# Side-chain swaps in an antibody Fv against the molybdopterin synthase sulfur carrier subunit

The target was the bacterial molybdopterin synthase sulfur carrier subunit: MKLNVLLFGVTKEIIGESPQQIEIQGETVKDLRDHLLNNYSKLSGLNSLMIAVNNEYAENDLQLKESDEIALIPPVSGG

The starting Fv, numbered sequentially along each chain, was: VH: EVKLVESGGGLVKPGGSLKLSCTASGIDIGSTGMSWVRQIPEKRLEWVASIRRKGKIYYPDSVKGRFTISRDNVRNILYLQMSSLRSEDTALYYCARGFMLDYWGQGTLVTVSS VL: DIVMTQAAFSNPVTLGTSASISCRSTKSLVDDLGYVYLYWYLQKPGQSPQLLIYQGSDRYSGVPDRFSSSGSGTDFTLRISRVEAEDVGVYYCAQDINGRFTFGGGTKLEIK

In silico complex, binder last:
């Protein structure tokens, strides 16, 4: 499935310009997370990676639609 | 196009009740969190209720036990049931989307007065 | 609850110059994973609030890059470079670190 993904903070340095079209195998937030970690190894250097769907924090088992508003939110280390 | 329209405001006596509605279009309120935020005209903003995508609900102490947030995901309407109203509940009531509050309606005015 | 404190007025600014708006919280807005739960909103005269900044420093879609936010766990600053007449309004900081929002009292930006 093809997803439109907003990138924030360091994820723009790791992945590219925001928004980014990302094609994944599968249909869940977990499938997106696994795809990202498999294709962009520098993401594993973050304490975590928050995925938001439709302006709400998303659990791994959430089913995705191609029309969803998806955002990758990295932690801010300067906290 | 995301649009949120609040309704159901009006004049009510202290101790009374009122139910506000927020009709949403361009988003599915069941796919996101939703909040009610109130504003005394040209003054501070005060959050009064939230419901998360999975149904978890939050209130500040100022309204807890008096206000109830709910939603009808089929009709795409968010509600705020207010009871035991006080003069300090007089405000313009907005609904807003998500954890970022990135879309707001224009508000519906509630006036609590004798 | 976490109290958010802002001055009610900024120093008046000349168009095209920079403005800074401060916000303080009574508790750190950074969690143990490093996420920052600070937001900035602008309410223009006669309008609903609009989101400018979320997660401490990220600009919301469509917000010009002359808006930026920086800060520590309890002290945050919104900076507006090249202030324009359309920037007039009240700026609110807010937090939701525990799912419970609180807002600052708002800072009115004034143009000389």
């Amino acid at each position: 499935m093809k997803l439109n993904v907003l990138l924030f903070g360091v994820t723009k340095e790791i992945i590219g310009e925001s928004p980014q079209q990302i094609e994944i195998q599968g249909e869940t937030v977990k499938d997106l997370r696994d795809h990202l970690l498999n294709n962009y190894s520098k993401l594993s250097g973050l304490n975590s990676l928050m995925i938001a769907v439709n302006n709400e924090y998303a659990e791994n088992d959430l089913q995705l639609k191609e029309s969803d508003e998806i955002a990758l939110i990295p932690p801010v280390s300067g906290g | 196009e995301v649009k949120l329209v609040e309704s159901g405001g009006g004049l009510v006596k202290p101790g009374g009740s009122l139910k506000l509605s927020c009709t949403a279009s361009g988003i599915d309120i069941g796919s996101t969190g939703m909040s009610w935020v109130r504003q005394i005209p040209e003054k501070r903003l005060e959050w009064v209720a939230s419901i998360r995508r999975k149904g978890k609900i939050y209130y500040p102490d100022s309204v807890k036990g008096r206000f109830t947030i709910s939603r009808d995901n089929v009709r795409n309407i968010l509600y705020l049931q207010m009871s035991s109203l006080r003069s300090e509940d007089t405000a313009l009531y907005y609904c807003a989307r998500g954890f970022m509050l990135d879309y707001w309606g224009q508000g519906t005015l509630v006036t609590v007065s004798s | 609850d976490i109290v958010m404190t802002q001055a009610a007025f900024s120093n008046p600014v000349t168009l095209g110059t920079s403005a800074s708006i401060s916000c303080r919280s009574t508790k750190s807005l950074v969690d143990d994973l490093g996420y920052v739960y600070l937001y900035w909103y602008l309410q223009k005269p006669g309008q609903s609030p609009q989101l400018l900044i979320y997660q401490g420093s990220d600009r919301y879609s469509g917000v010009p890059d002359r808006f930026s936010s920086s800060g520590s766990g309890t002290d945050f600053t919104l900076r507006i470079s090249r202030v324009e007449a359309e920037d007039v309004g009240v700026y609110y900081c807010a937090q939701d670190i525990n799912g419970r929002f609180t807002f600052g009292g708002g800072t009115k930006l004034e143009i000389k």

All structures and changes in binding were computational predictions, and none was confirmed by measurement.

## The VH loops at target Asn54 and Asn55

The mutant VH Ser31Tyr + Gly98Pro gave a large loss of predicted affinity. Ser31 in CDR-H1 had grazed target Val53 and Asn54, and Gly98 in CDR-H3 had grazed target Asn55. The mutant could not be placed reliably, perhaps because of tyrosine's bulk or proline's rigid backbone.

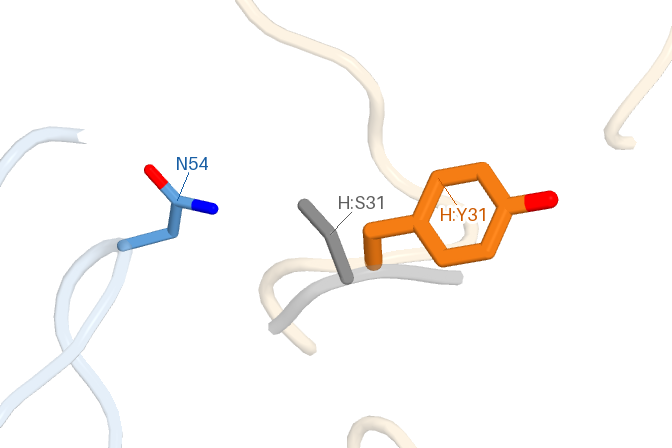
VH Ser31Tyr near target Asn54, with the old side chain in gray, the new one in orange and the target in blue. These views use one predicted model apiece and draw its polar contacts as dashes; only those that persist from model to model count as bonds in the text.

The VH Leu101Phe mutant was predicted to bind about as tightly as the parent sequence, the best design up to that point. Both side chains only brushed target Asn55 from CDR-H3, so the ring apparently had little to pack against. The swap was not kept.

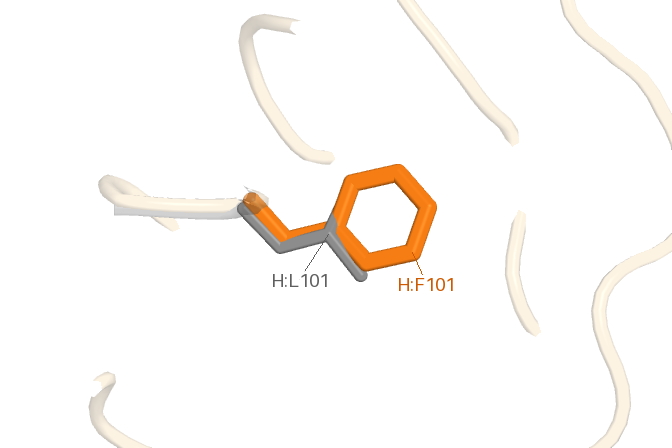
VH Leu101Phe, with no target residue near enough to be drawn.

## The VL loops at target Ile73 to Val76

With VL Asp58Tyr, the modelled association improved. The CDR-L2 aspartate had made no lasting contact, whereas tyrosine packed against target Phe8, Ile73, Pro74 and Val76 and hydrogen-bonded to the Pro74 backbone. An aromatic ring with a polar tip probably suited this nonpolar patch better than a carboxylate. This mutant became the parent sequence.

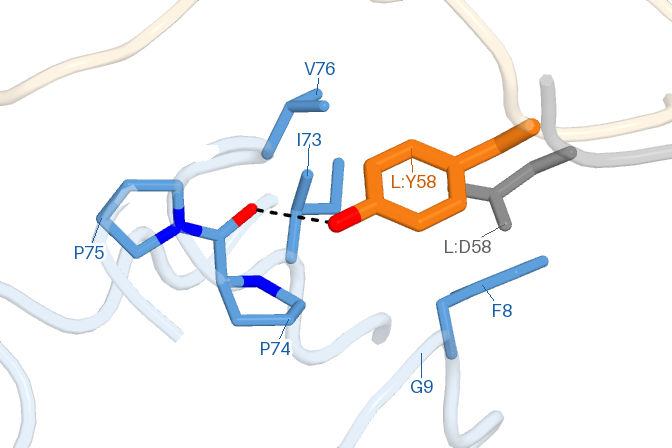
VL Asp58Tyr among target Phe8, Ile73, Pro74 and Val76.

Compared with that parent sequence, VL Tyr35Val showed a large loss of computed affinity. Tyr35 in CDR-L1 had lain against target Ser48, Met50, Pro74 and Pro75, hydrogen-bonding to Ser48 and the backbone of Leu49, Met50 and Ile73. Valine has neither the reach nor the hydroxyl, and no dependable binding mode emerged.

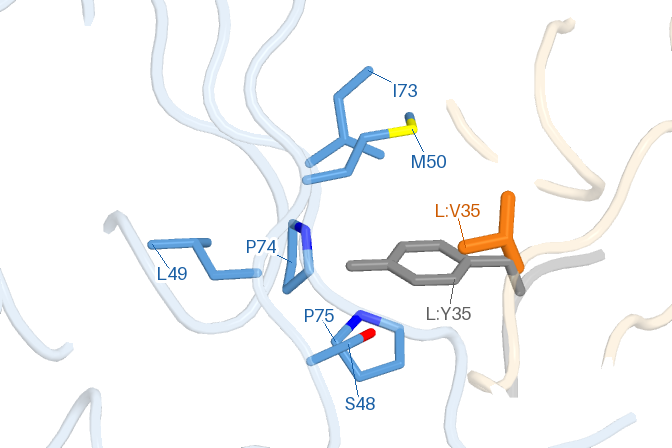
VL Tyr35Val beside target Ser48, Met50, Pro74 and Pro75.

VL Tyr35Arg brought a steep fall in predicted affinity. Arginine merely skimmed target Ser48 and Met50, and a new salt bridge from VH Arg53 to target Glu59 did not compensate. Length and hydrogen-bond donors seemed a poor substitute for the flat ring.

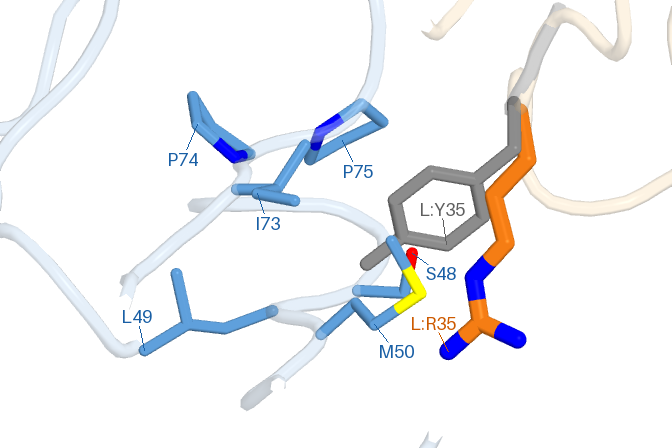
VL Tyr35Arg beside target Ser48, Met50 and Ile73.

The VH Arg97His + VL Tyr58Glu mutant was expected to bind far less tightly than the parent sequence. The swaps removed the CDR-H3 arginine that formed a salt bridge with target Glu69 and put a carboxylate back at VL position 58. Either could explain why the complex became uncertain.

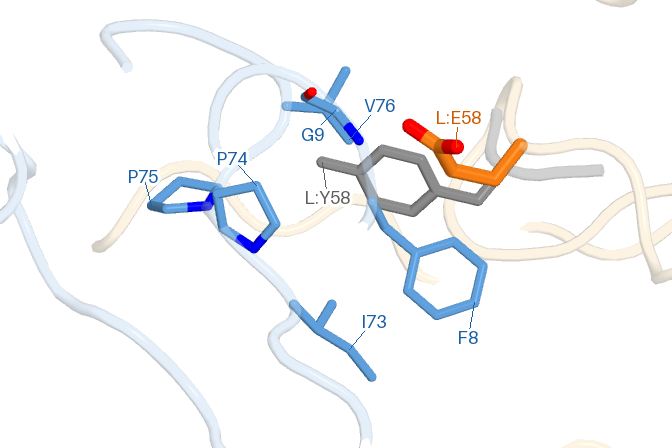
VL Tyr58Glu facing target Phe8, Ile73, Pro74 and Val76.

## The VH and VL loops around target Asn55 to Tyr57

With VH Gly98Glu, the modelled association deteriorated sharply. Glycine had only lightly touched target Asn55 and Glu56, yet this lone swap left no credible complex. The loop probably needed glycine's small size or backbone freedom, and nearby target Glu56 may also have repelled the new charge.

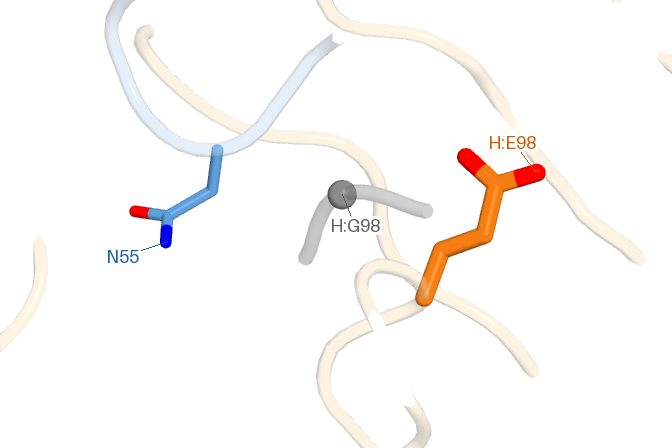
VH Gly98Glu next to target Asn55.

Relative to the parent sequence, VH Ser31Asn + VL Asp96Ser showed essentially unchanged predicted affinity. Asn31 remained peripheral, while Ser96 in CDR-L3 gave up the aspartate's hydrogen bond to target Tyr57. That bond was either dispensable or offset, perhaps by a new one from VH Thr32 to the target Asn55 backbone. Neither swap was retained.

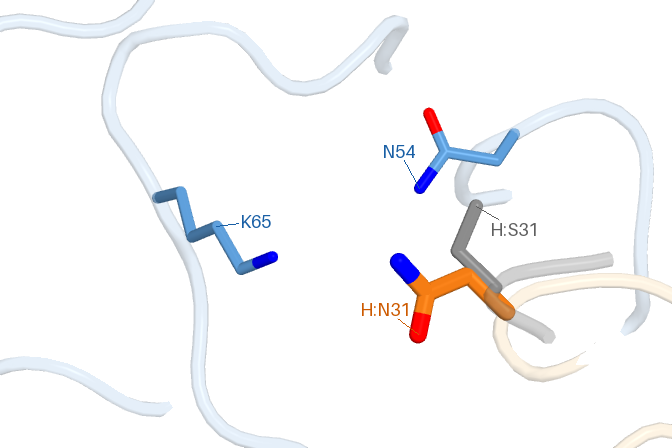
VH Ser31Asn near target Asn54 and Lys65.

VH Arg97Val + VL Tyr35Met gave a large predicted drop in affinity. Methionine still packed against target Met50, Ile73, Pro74 and Pro75 but lacked tyrosine's hydrogen bonds. Valine forfeited the salt bridge to target Glu69, and VH Phe99 and Met100 lost backbone hydrogen bonds to target Asn55. Polar contacts thus appeared to matter, although the swaps could not be judged separately.

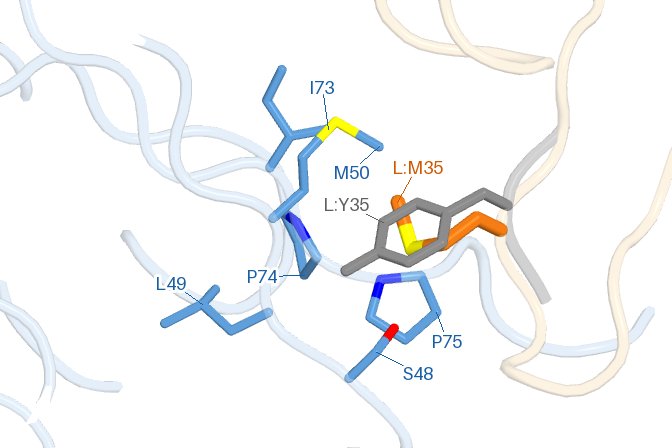
VL Tyr35Met against target Met50, Ile73, Pro74 and Pro75.

The VH Thr32Tyr + Gly98His mutant was computed to bind much more weakly than the parent sequence. Thr32 in CDR-H1 had rested on target Asn54 and hydrogen-bonded to its backbone. Rings at both positions left the placement unresolved, consistent with crowding, though replacing Gly98 might have sufficed.

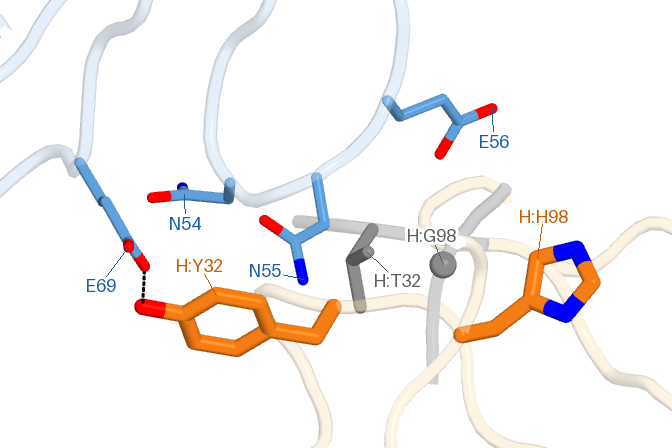
VH Thr32Tyr + Gly98His near target Asn54, Asn55, Glu56 and Glu69.

With VH Gly33Leu + VL Tyr35Arg, the predicted association weakened. Arg35 packed only against target Met50. In CDR-H1, where glycine had scarcely met target Glu56, Leu33 packed on it and made a backbone hydrogen bond, and VH Arg53 gained a salt bridge to it. The loss was smaller than for VL Tyr35Arg alone, suggesting partial compensation by the leucine.

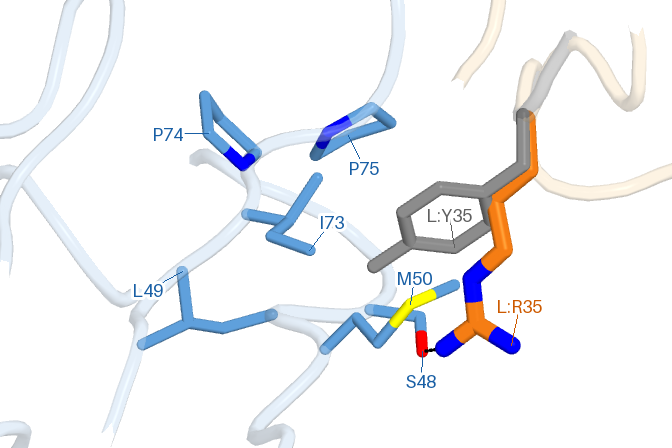
VL Tyr35Arg near target Met50, Pro74 and Pro75.

## The VL surface and adjoining VH loops

Compared with the parent sequence, VL Gly56Leu + Asp96Glu showed a gain in predicted affinity. Leu56 in CDR-L2 packed against target Val76, where glycine had offered no steady contact, and Glu96 preserved the hydrogen bond to target Tyr57. Added nonpolar contact was a plausible cause, but neither swap was tested alone. Both were carried forward.

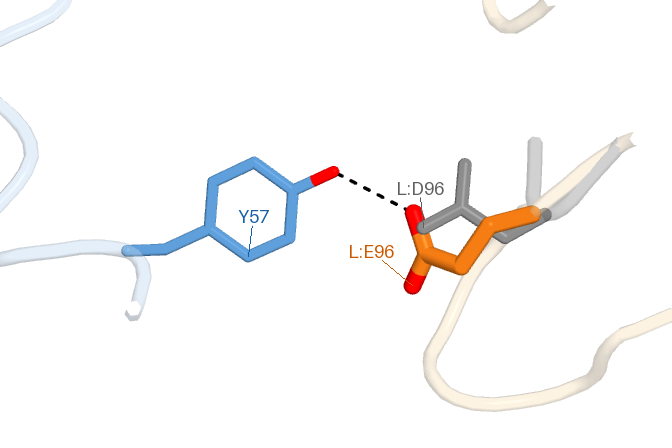
VL Asp96Glu beside target Tyr57.

VL Gly34Ser + Tyr39Gln left predicted affinity about level with the new parent sequence. In CDR-L1, Ser34 lost glycine's backbone hydrogen bonds to target Val76 and Ser77, and Gln39 lost a faint contact with target Tyr57. The contacts did not explain why this cost so little, and the pair was set aside.

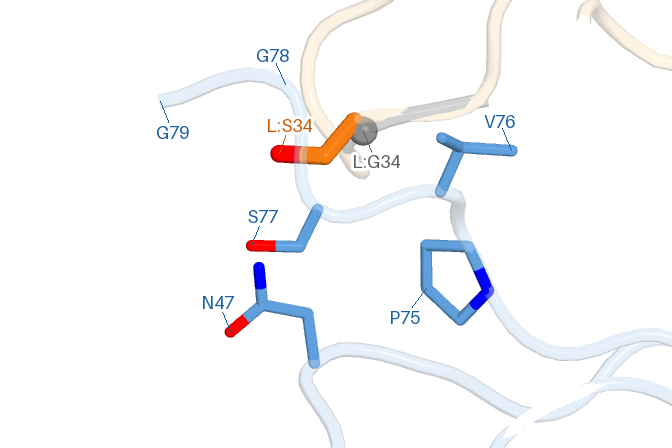
VL Gly34Ser near target Pro75, Val76 and Ser77.

The VH Lys56Arg + VL Tyr54Phe mutant was predicted to bind more tightly and became the parent sequence. Neither lysine nor arginine in CDR-H2 engaged the target steadily, and framework Phe54 packed against target Phe8 and Ile73 as tyrosine had. Shedding a hydroxyl may have suited that patch, and VH Arg53 gained a backbone hydrogen bond to target Glu56, but the source of the gain remained unclear.

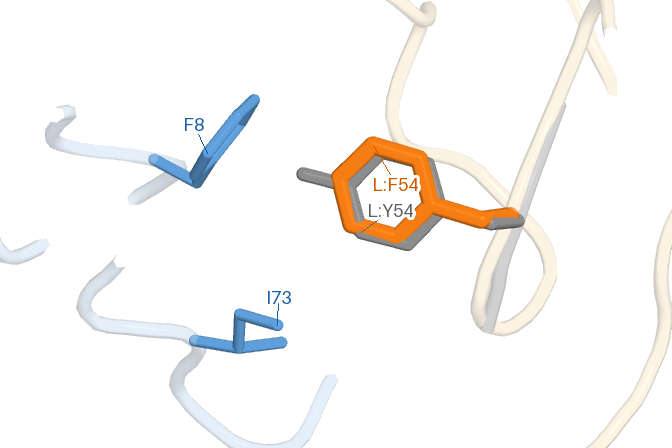
VL Tyr54Phe against target Phe8 and Ile73.

With VH Asp102Tyr + VL Tyr35Val, the modelled association deteriorated severely, and no trustworthy complex was found. Asp102 in CDR-H3 had packed against and hydrogen-bonded to target Asn55. Because VL Tyr35Val had already been very damaging alone, the effect of Tyr102 could not be read.

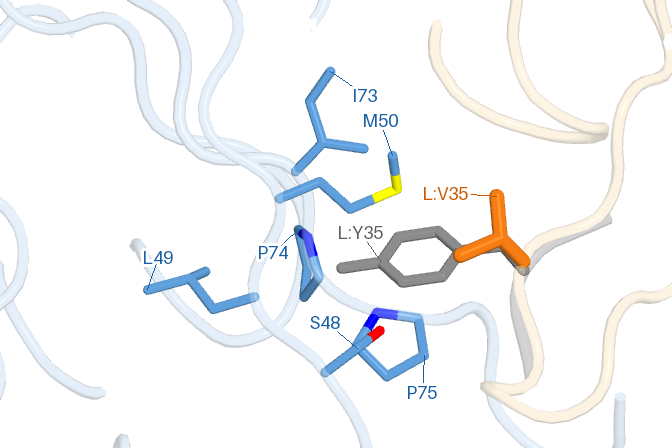
VL Tyr35Val facing target Met50, Ile73, Pro74 and Pro75.

Against the parent sequence, VH Asp102Gln + VL Leu33Ile showed a loss of computed affinity. Gln102 still packed on target Asn55 but no longer hydrogen-bonded to it, and VH Phe99 also lost a bond to that residue. In CDR-L1, Ile33 replaced leucine's glancing contacts with packing and a backbone hydrogen bond to target Asn47. The loosened network around Asn55 may have outweighed this.

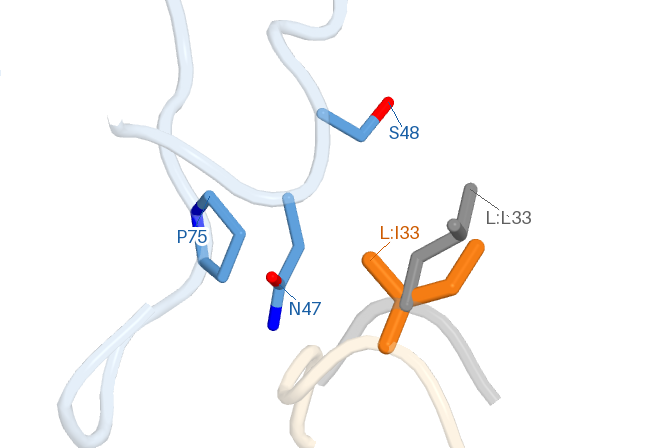
VL Leu33Ile near target Asn47, Ser48 and Pro75.

VL Tyr37Asn made no appreciable difference to predicted affinity and was not adopted. This CDR-L1 tyrosine had only skirted target Met50 and Tyr57, and asparagine made no persistent contact, so the ring seemed to contribute little.

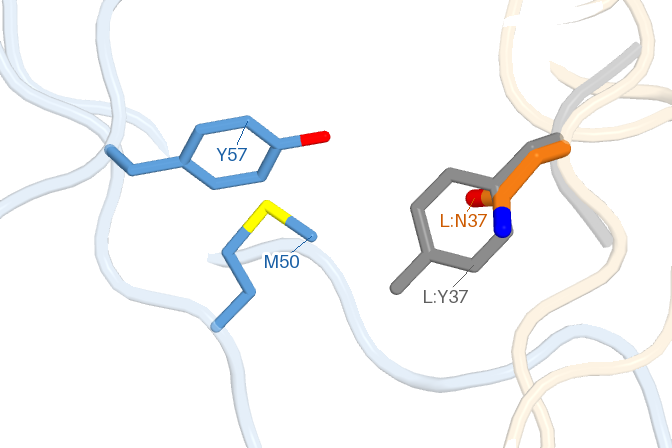
VL Tyr37Asn near target Met50 and Tyr57.

## The interface as a whole

The best design carried VH Lys56Arg and VL Tyr54Phe + Gly56Leu + Asp58Tyr + Asp96Glu. It had a confidently modelled interface and was predicted to bind far better than the starting Fv.

Its sequence was: VH: EVKLVESGGGLVKPGGSLKLSCTASGIDIGSTGMSWVRQIPEKRLEWVASIRRKGRIYYPDSVKGRFTISRDNVRNILYLQMSSLRSEDTALYYCARGFMLDYWGQGTLVTVSS VL: DIVMTQAAFSNPVTLGTSASISCRSTKSLVDDLGYVYLYWYLQKPGQSPQLLIFQLSYRYSGVPDRFSSSGSGTDFTLRISRVEAEDVGVYYCAQEINGRFTFGGGTKLEIK

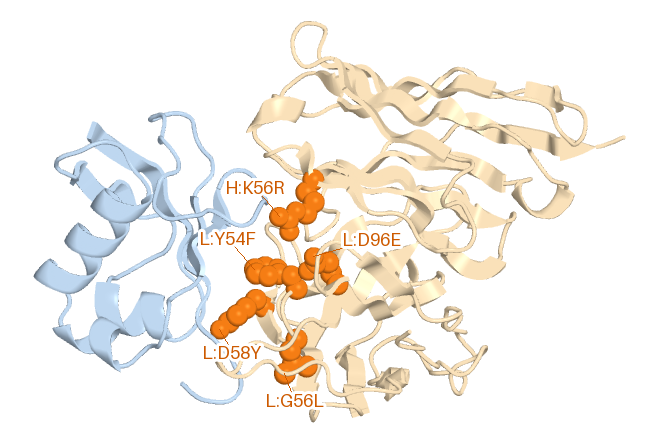
The final complex, with the target in pale blue, the binder in pale orange and side chains that differ from the start as orange spheres.

On the target's nonpolar surface, the predictions favored tyrosines that both packed and hydrogen-bonded to the backbone: VL Tyr35 at target Met50 and Ile73 to Pro75, and VL Tyr58 at target Phe8, Ile73, Pro74 and Val76. Nonpolar VL Phe54 and Leu56 accompanied further gains, though only in paired swaps.

On the polar surface, they favored keeping VH Arg97 opposite target Glu69, Asp102 at target Asn55 and Thr32 at target Asn54, again on paired evidence. VH Arg52 and Arg53 at target Glu56, and Phe99 and Met100 at target Asn55, also carried the interface but were never varied. The swaps most clearly disfavored were replacements of VL Tyr35 or VH Gly98, and an acid at VL position 58 was best avoided.